Engineer: The target is an FCD domain-containing protein from Hyphomicrobiales.

Target sequence: MQLRHLREAERHVAEGERHIADQEERIAVMDRAGHETQLALELLATYQTALASHIAHRDLIIYEISRRS

Starting nanobody, numbered sequentially: EVQLQESGGGLVQAGGSLRLSCAASGSISNFLFIGWYRQAPGKQREVVAVILGDGKLLYVDSVKGRFTISRDNAKNTVYLQMNSLKPEDTAVYYCNVEFMEFPFSGEWGKGTLVTVSS

Predicted structure:
């Protein structure tokens, strides 16, 4: 059960990192094209906050597993 | 899984108004943002307006003051009120949600066509 939760948490972190990289690339393309990027930057910040939450959750699971072994 | 269905599009003269609806199959909770997007012929899909998880509303400059995004939690519905419509607003409009759990962007629906004639 805890190992399944750890694998899921690790998947969410990896997916979050990929999603952020994709958004950064989209913003770079928009900026080169002369398009407004303000809303896209706000969405990037939202993704970054979500990733930080997933990382904290993963780290808590790792800590709980190590404490019991 | 929450499914979204767009409606309310149609043909309208410049200066007119339309209200788009995005009906969810269930409660939308624990989201990063909910957004309206549009895709004009030959162009890429672009975000138009979003509601962030904390309730903040964001708009692209081209629609500020004319479009209003809102949400009715009791009806599981998100709205886009479009006033002072211009021919350049002509597009297929889509809604989508970004959840806290990656990679759960909702699947894109068929959208709802808005045509603004001069």
């Amino acid at each position: 059960m805890q190992l399944r939760h750890l694998r899921e948490a690790e998947r969410h972190v990896a997916e979050g990192e990929r999603h952020i990289a994709d958004q950064e690339e989209r913003i770079a393309v928009m900026d080169r094209a002369g398009h407004e990027t303000q809303l896209a930057l706000e969405l990037l910040a939202t993704y970054q906050t979500a990733l930080a939450s997933h990382i904290a959750h993963r780290d808590l699971i790792i800590y709980e597993i190590s404490r019991r072994s | 899984e929450v499914q979204l269905q767009e409606s309310g599009g149609g043909l309208v003269q410049a200066g007119g108004s339309l209200r788009l609806s995005c009906a969810a199959s269930g409660s939308i909770s624990n989201f990063l943002f909910i957004g309206w997007y549009r895709q004009a012929p030959g162009k890429q899909r672009e975000v138009v307006a979003v509601i962030l998880g904390d309730g903040k509303l964001l708009y692209v400059d081209s629609v500020k003051g004319r479009f209003t995004i809102s949400r009715d939690n009791a009806k599981n519905t998100v709205y886009l009120q479009m006033n002072s419509l211009k021919p350049e607003d002509t597009a297929v409009y889509y809604c989508n949600v970004e959840f806290m759990e990656f990679p759960f962007s909702g699947e894109w629906g068929k959208g709802t066509l808005v045509t603004v004639s001069s």

Analyst: Every structure and outcome here is a computed prediction, with no binding measurement behind it.

Engineer: The first mutation is L58R, in the binder's CDR2, where leucine rests against target L39 and E42. What happens?

Analyst: It scores above the start and becomes the working design. Arginine keeps the L39 contact and adds a salt bridge to E42, which probably helps. Elsewhere, the binder's framework reaches target V29, M30 and H35, while its F102 leaves target G16, Y47 and A50.

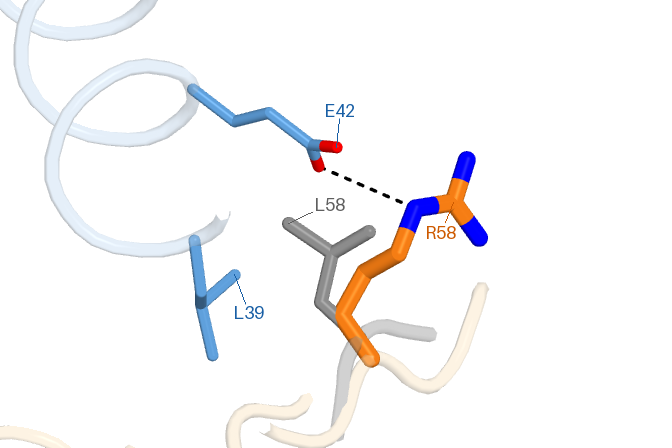
L58R beside target L39 and E42, with the old side chain gray, the new one orange and target residues blue. In every panel, a dashed line is a polar contact in that particular model; the discussion ignores those that don't recur across predictions.

Engineer: In CDR1, F33 leans on target L43. What about F33E?

Analyst: It scores about level with the working design, so F33 stays. Glutamate touches target L43 and Y47 and hydrogen-bonds to the tyrosine. An aromatic ring appears dispensable here.

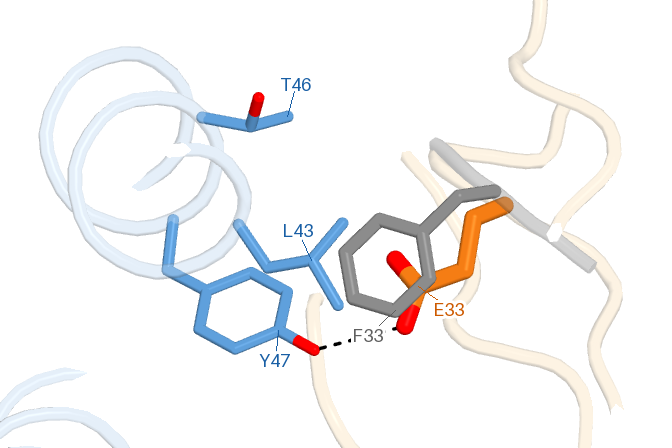
F33E with target L43, T46 and Y47.

Engineer: F104 in CDR3 lies against target E15, G16, H19, Y47 and H54. How does F104L fare?

Analyst: It makes no real difference and is not kept. In a shifted pose, leucine contacts target R11 and E15, with a backbone hydrogen bond to R18. Binder F102 takes over target G16 and H19, which may compensate for the missing ring.

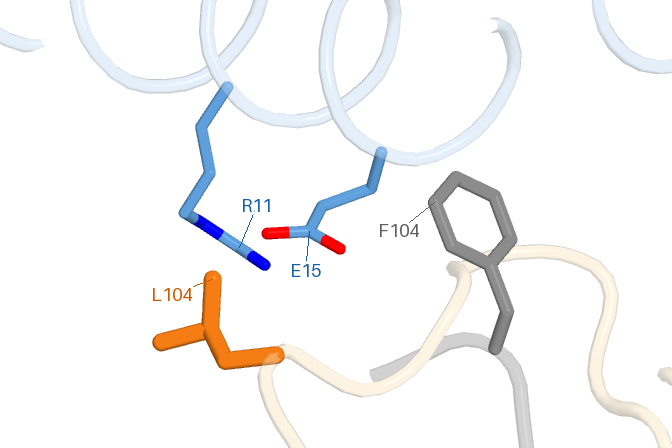
F104L near target R11 and E15, with the old binder laid onto the new pose.

Engineer: L52 in CDR2 only grazes target L43. What does L52F do?

Analyst: This one scores above the working design and is carried forward with L58R. Phenylalanine settles against L43, so the larger, flat side chain probably closes a gap that leucine leaves. Binder Q44 also gains a hydrogen bond to the backbone of target R26.

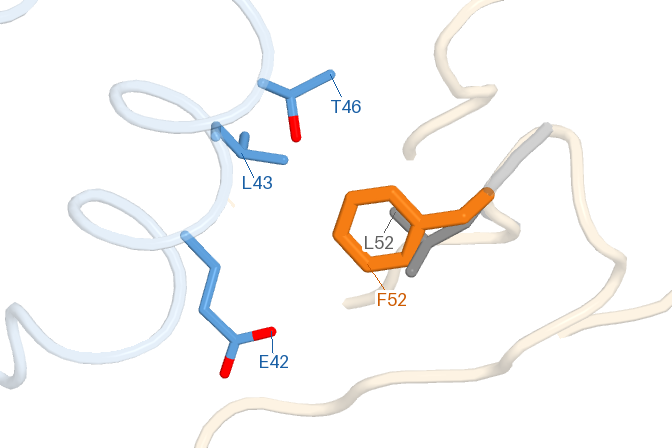
L52F with target E42, L43 and T46.

Engineer: And L32F in CDR1, where leucine sits against target T46 and A50?

Analyst: It scores far below the working design, so leucine stays. The ring touches the same residues, and binder Y37 and P103 gain contacts, but hydrogen bonds from binder Q44 to target R26 and binder M100 to target H54 disappear. The extra bulk may nudge the binder out of position.

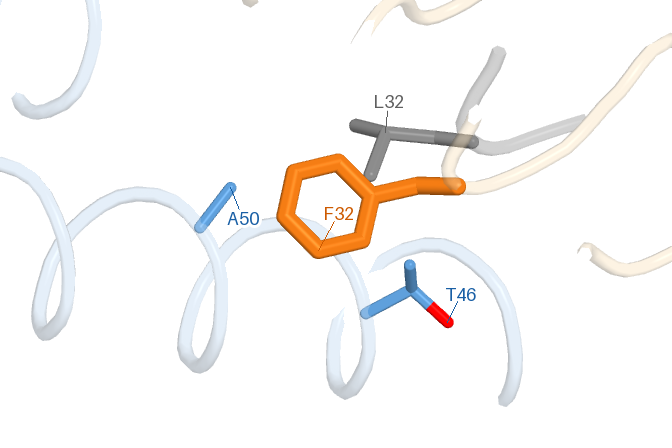
L32F with target T46 and A50.

Engineer: M100 in CDR3 makes a backbone hydrogen bond to target H54. What comes of M100D?

Analyst: The two designs score about alike, and methionine is retained. Aspartate only brushes H54, suggesting that neither that bond nor the methionine side chain is essential.

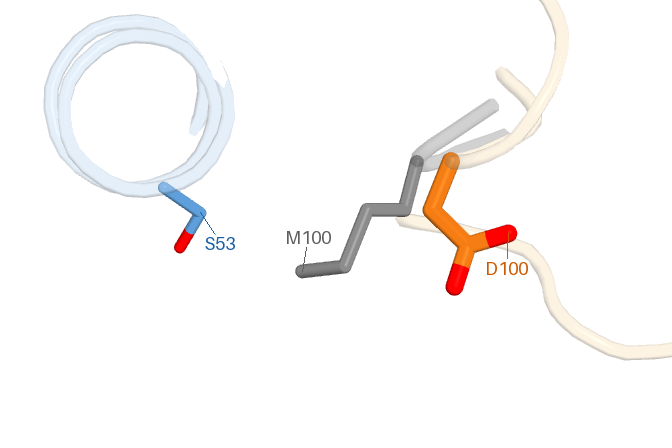
M100D near target S53.

Engineer: Binder R58 touches target L39 and forms a salt bridge with E42. What if R58L restores the leucine?

Analyst: The reversal scores below the working design. Leucine contacts both residues but cannot pair with the glutamate's charge, which supports a contribution from the salt bridge.

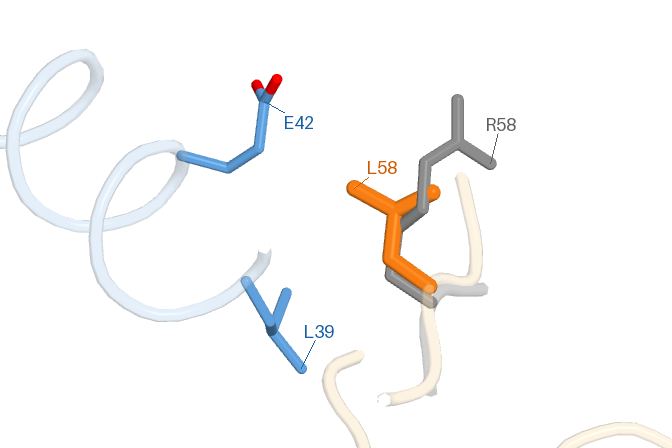
R58L with target L39 and E42.

Engineer: How about R58H, replacing that same arginine against target L39 and E42?

Analyst: That scores far below the working design. Histidine touches L39 and hydrogen-bonds to E42, but the salt bridge goes, as does the bond from binder Q44 to target R26. Shorter and mostly neutral, histidine is probably a poor stand-in, though the contacts don't explain why it falls further than leucine.

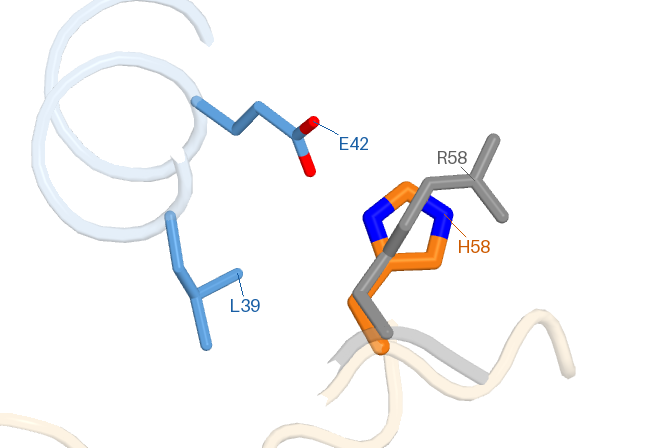
R58H with target L39 and E42.

Engineer: F102 in CDR3 now just skims target H12 and E15. What is the effect of F102G?

Analyst: With glycine, it scores below the working design. The faint contacts persist, but binder Q44 loses its bond to target R26, and binder E46 leaves target M30. Removing the ring may alter the loop and how the binder sits.

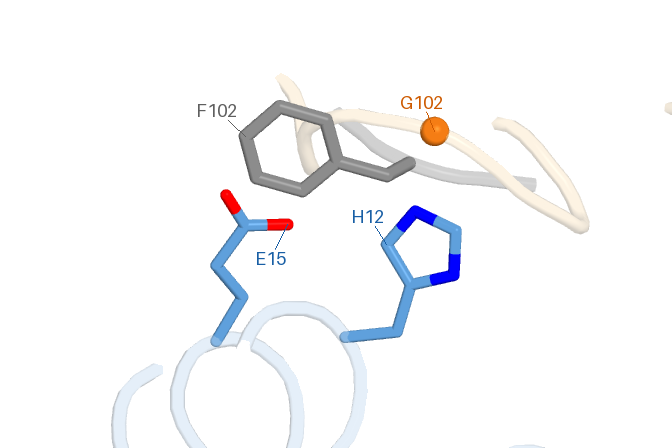
F102G near target H12 and E15.

Engineer: Binder F52 presses against target L43. Where does F52N land?

Analyst: Far below the working design. Asparagine finds no lasting contact with the target, and binder Q44 again loses its bond. A small polar group seems ill suited to covering the hydrophobic L43.

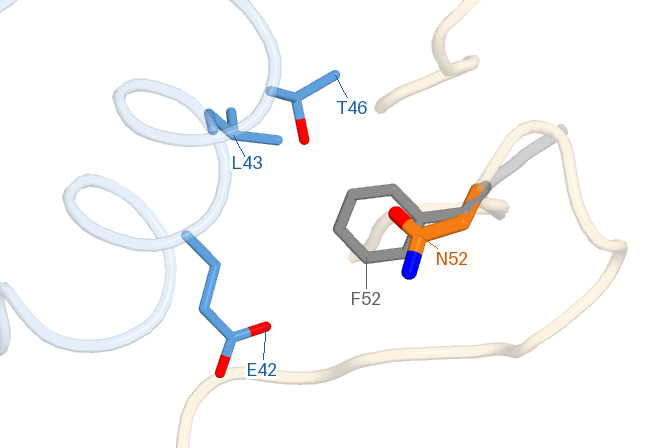
F52N with target E42, L43 and T46.

Engineer: And F102L, for the CDR3 ring at the edge of target H12 and E15?

Analyst: It scores below the working design, so F102 remains. Leucine grazes only H12, while binder Q44 loses its bond and binder E46 its packing against target H35. As with glycine, the loop may miss the ring's support, but the direct contacts leave the reason open.

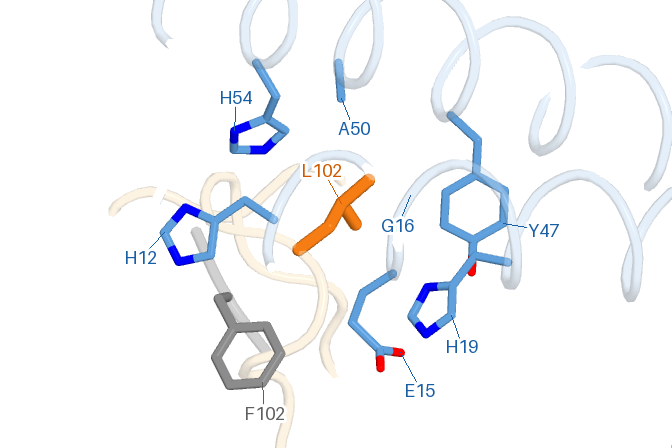
F102L with target residues including H12, E15, H19 and Y47.

Engineer: What happens when R58S replaces the arginine touching target L39 and paired with E42?

Analyst: It scores on a par with the working design, and arginine stays. Serine hydrogen-bonds to E42, while binder K56 takes over the salt bridge. That may offset the loss of arginine, as neither leucine nor histidine brings in such a substitute. Framework contacts with target V29 and A40 go, as does binder Q44's bond, so losing that bond need not be costly.

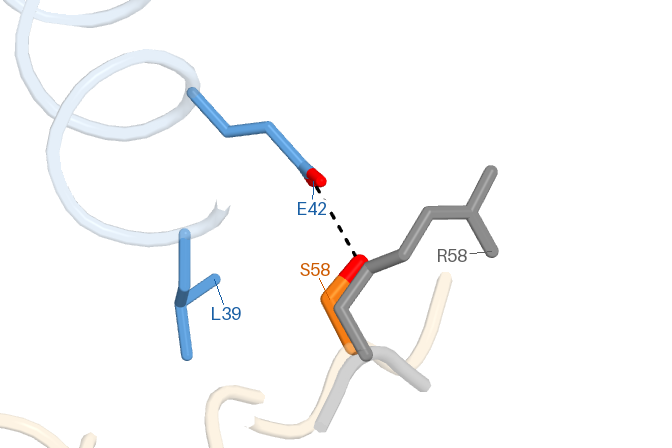
R58S with target L39 and E42.

Engineer: Back at the ring on target L43, how does F52I do?

Analyst: It scores far below the working design. Isoleucine holds no consistent target contact, and binder Q44's bond disappears. Being hydrophobic is apparently insufficient without the ring's reach and shape.

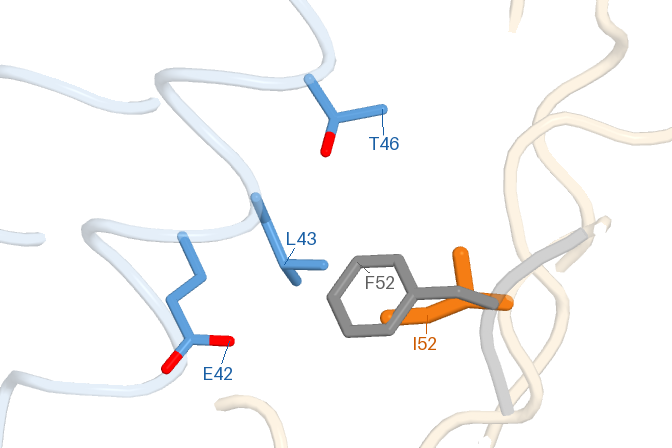
F52I with target E42, L43 and T46.

Engineer: And F52A, replacing that same ring against target L43?

Analyst: Alanine scores below the working design, so F52 is kept. It makes no stable contact, binder V50 also leaves L43, and Q44's bond goes, though binder E98 gains one to target H19. Poorer coverage of L43 is the likely cost. Why alanine suffers less than asparagine or isoleucine is unclear from the contacts.

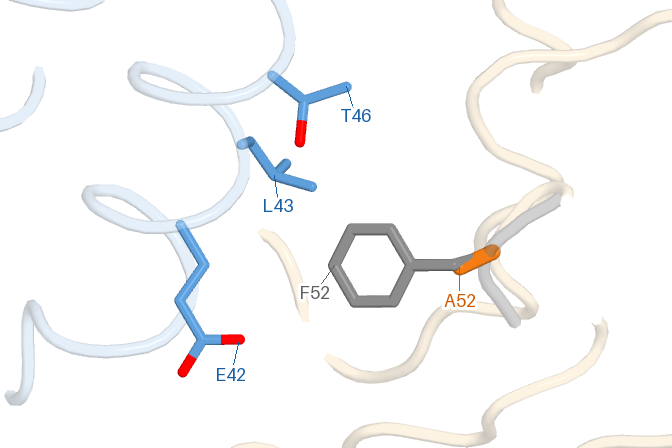
F52A with target E42, L43 and T46.

Engineer: F33 in CDR1 now contacts target L43, T46 and Y47. What about F33N?

Analyst: It scores above the working design and replaces it. Asparagine keeps L43 and T46 and hydrogen-bonds to the threonine. Binder F52 spreads onto target E42 and T46, and binder E98 bonds to target H19, while binder L32 leaves target A50. The smaller polar side chain probably suits T46 and makes room for F52.

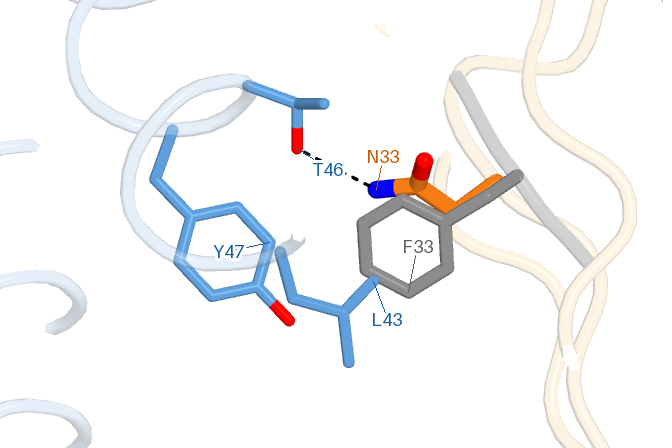
F33N with target L43, T46 and Y47.

Engineer: With binder N33 touching target L43 and bonded to T46, what does N33P do?

Analyst: It scores far below the working design, so asparagine stays. The predicted pose is too uncertain to read contacts from. Proline cannot donate a hydrogen bond and may distort the CDR1 backbone.

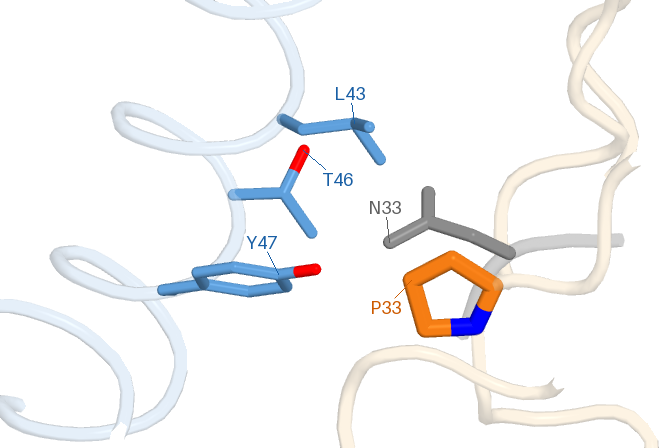
N33P with target L43, T46 and Y47.

Engineer: Which design comes out best overall?

Analyst: The one combining L58R, L52F and F33N. It scores far above the start and has a confidently predicted interface.

Final sequence: EVQLQESGGGLVQAGGSLRLSCAASGSISNFLNIGWYRQAPGKQREVVAVIFGDGKLRYVDSVKGRFTISRDNAKNTVYLQMNSLKPEDTAVYYCNVEFMEFPFSGEWGKGTLVTVSS

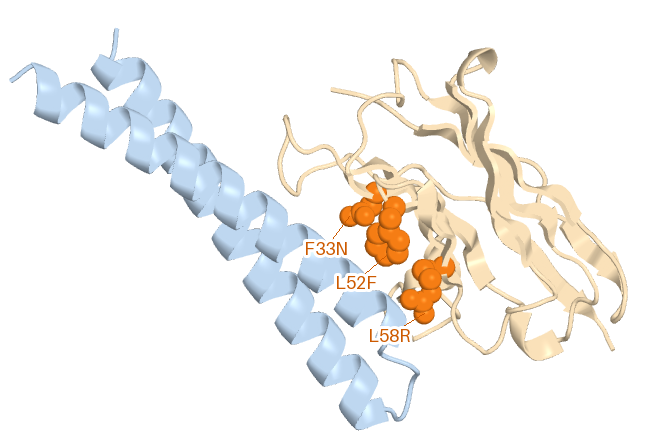
The final complex, with the target pale blue, the binder pale orange and the side chains changed by F33N, L52F and L58R as orange spheres.

Engineer: What does this target want from a binder?

Analyst: The predictions favor close coverage of the target helix bearing L39, E42, L43 and T46. On the binder, that means phenylalanine at 52 over L43, asparagine at 33 bonding to T46, and a positive charge near E42, supplied by R58 or apparently K56. They also favor leucine over phenylalanine at 32 and keeping F102, while 100 and 104 each tolerate the one substitution tried. They disfavor smaller, nonaromatic side chains at 52, leucine or histidine at 58, and proline at 33.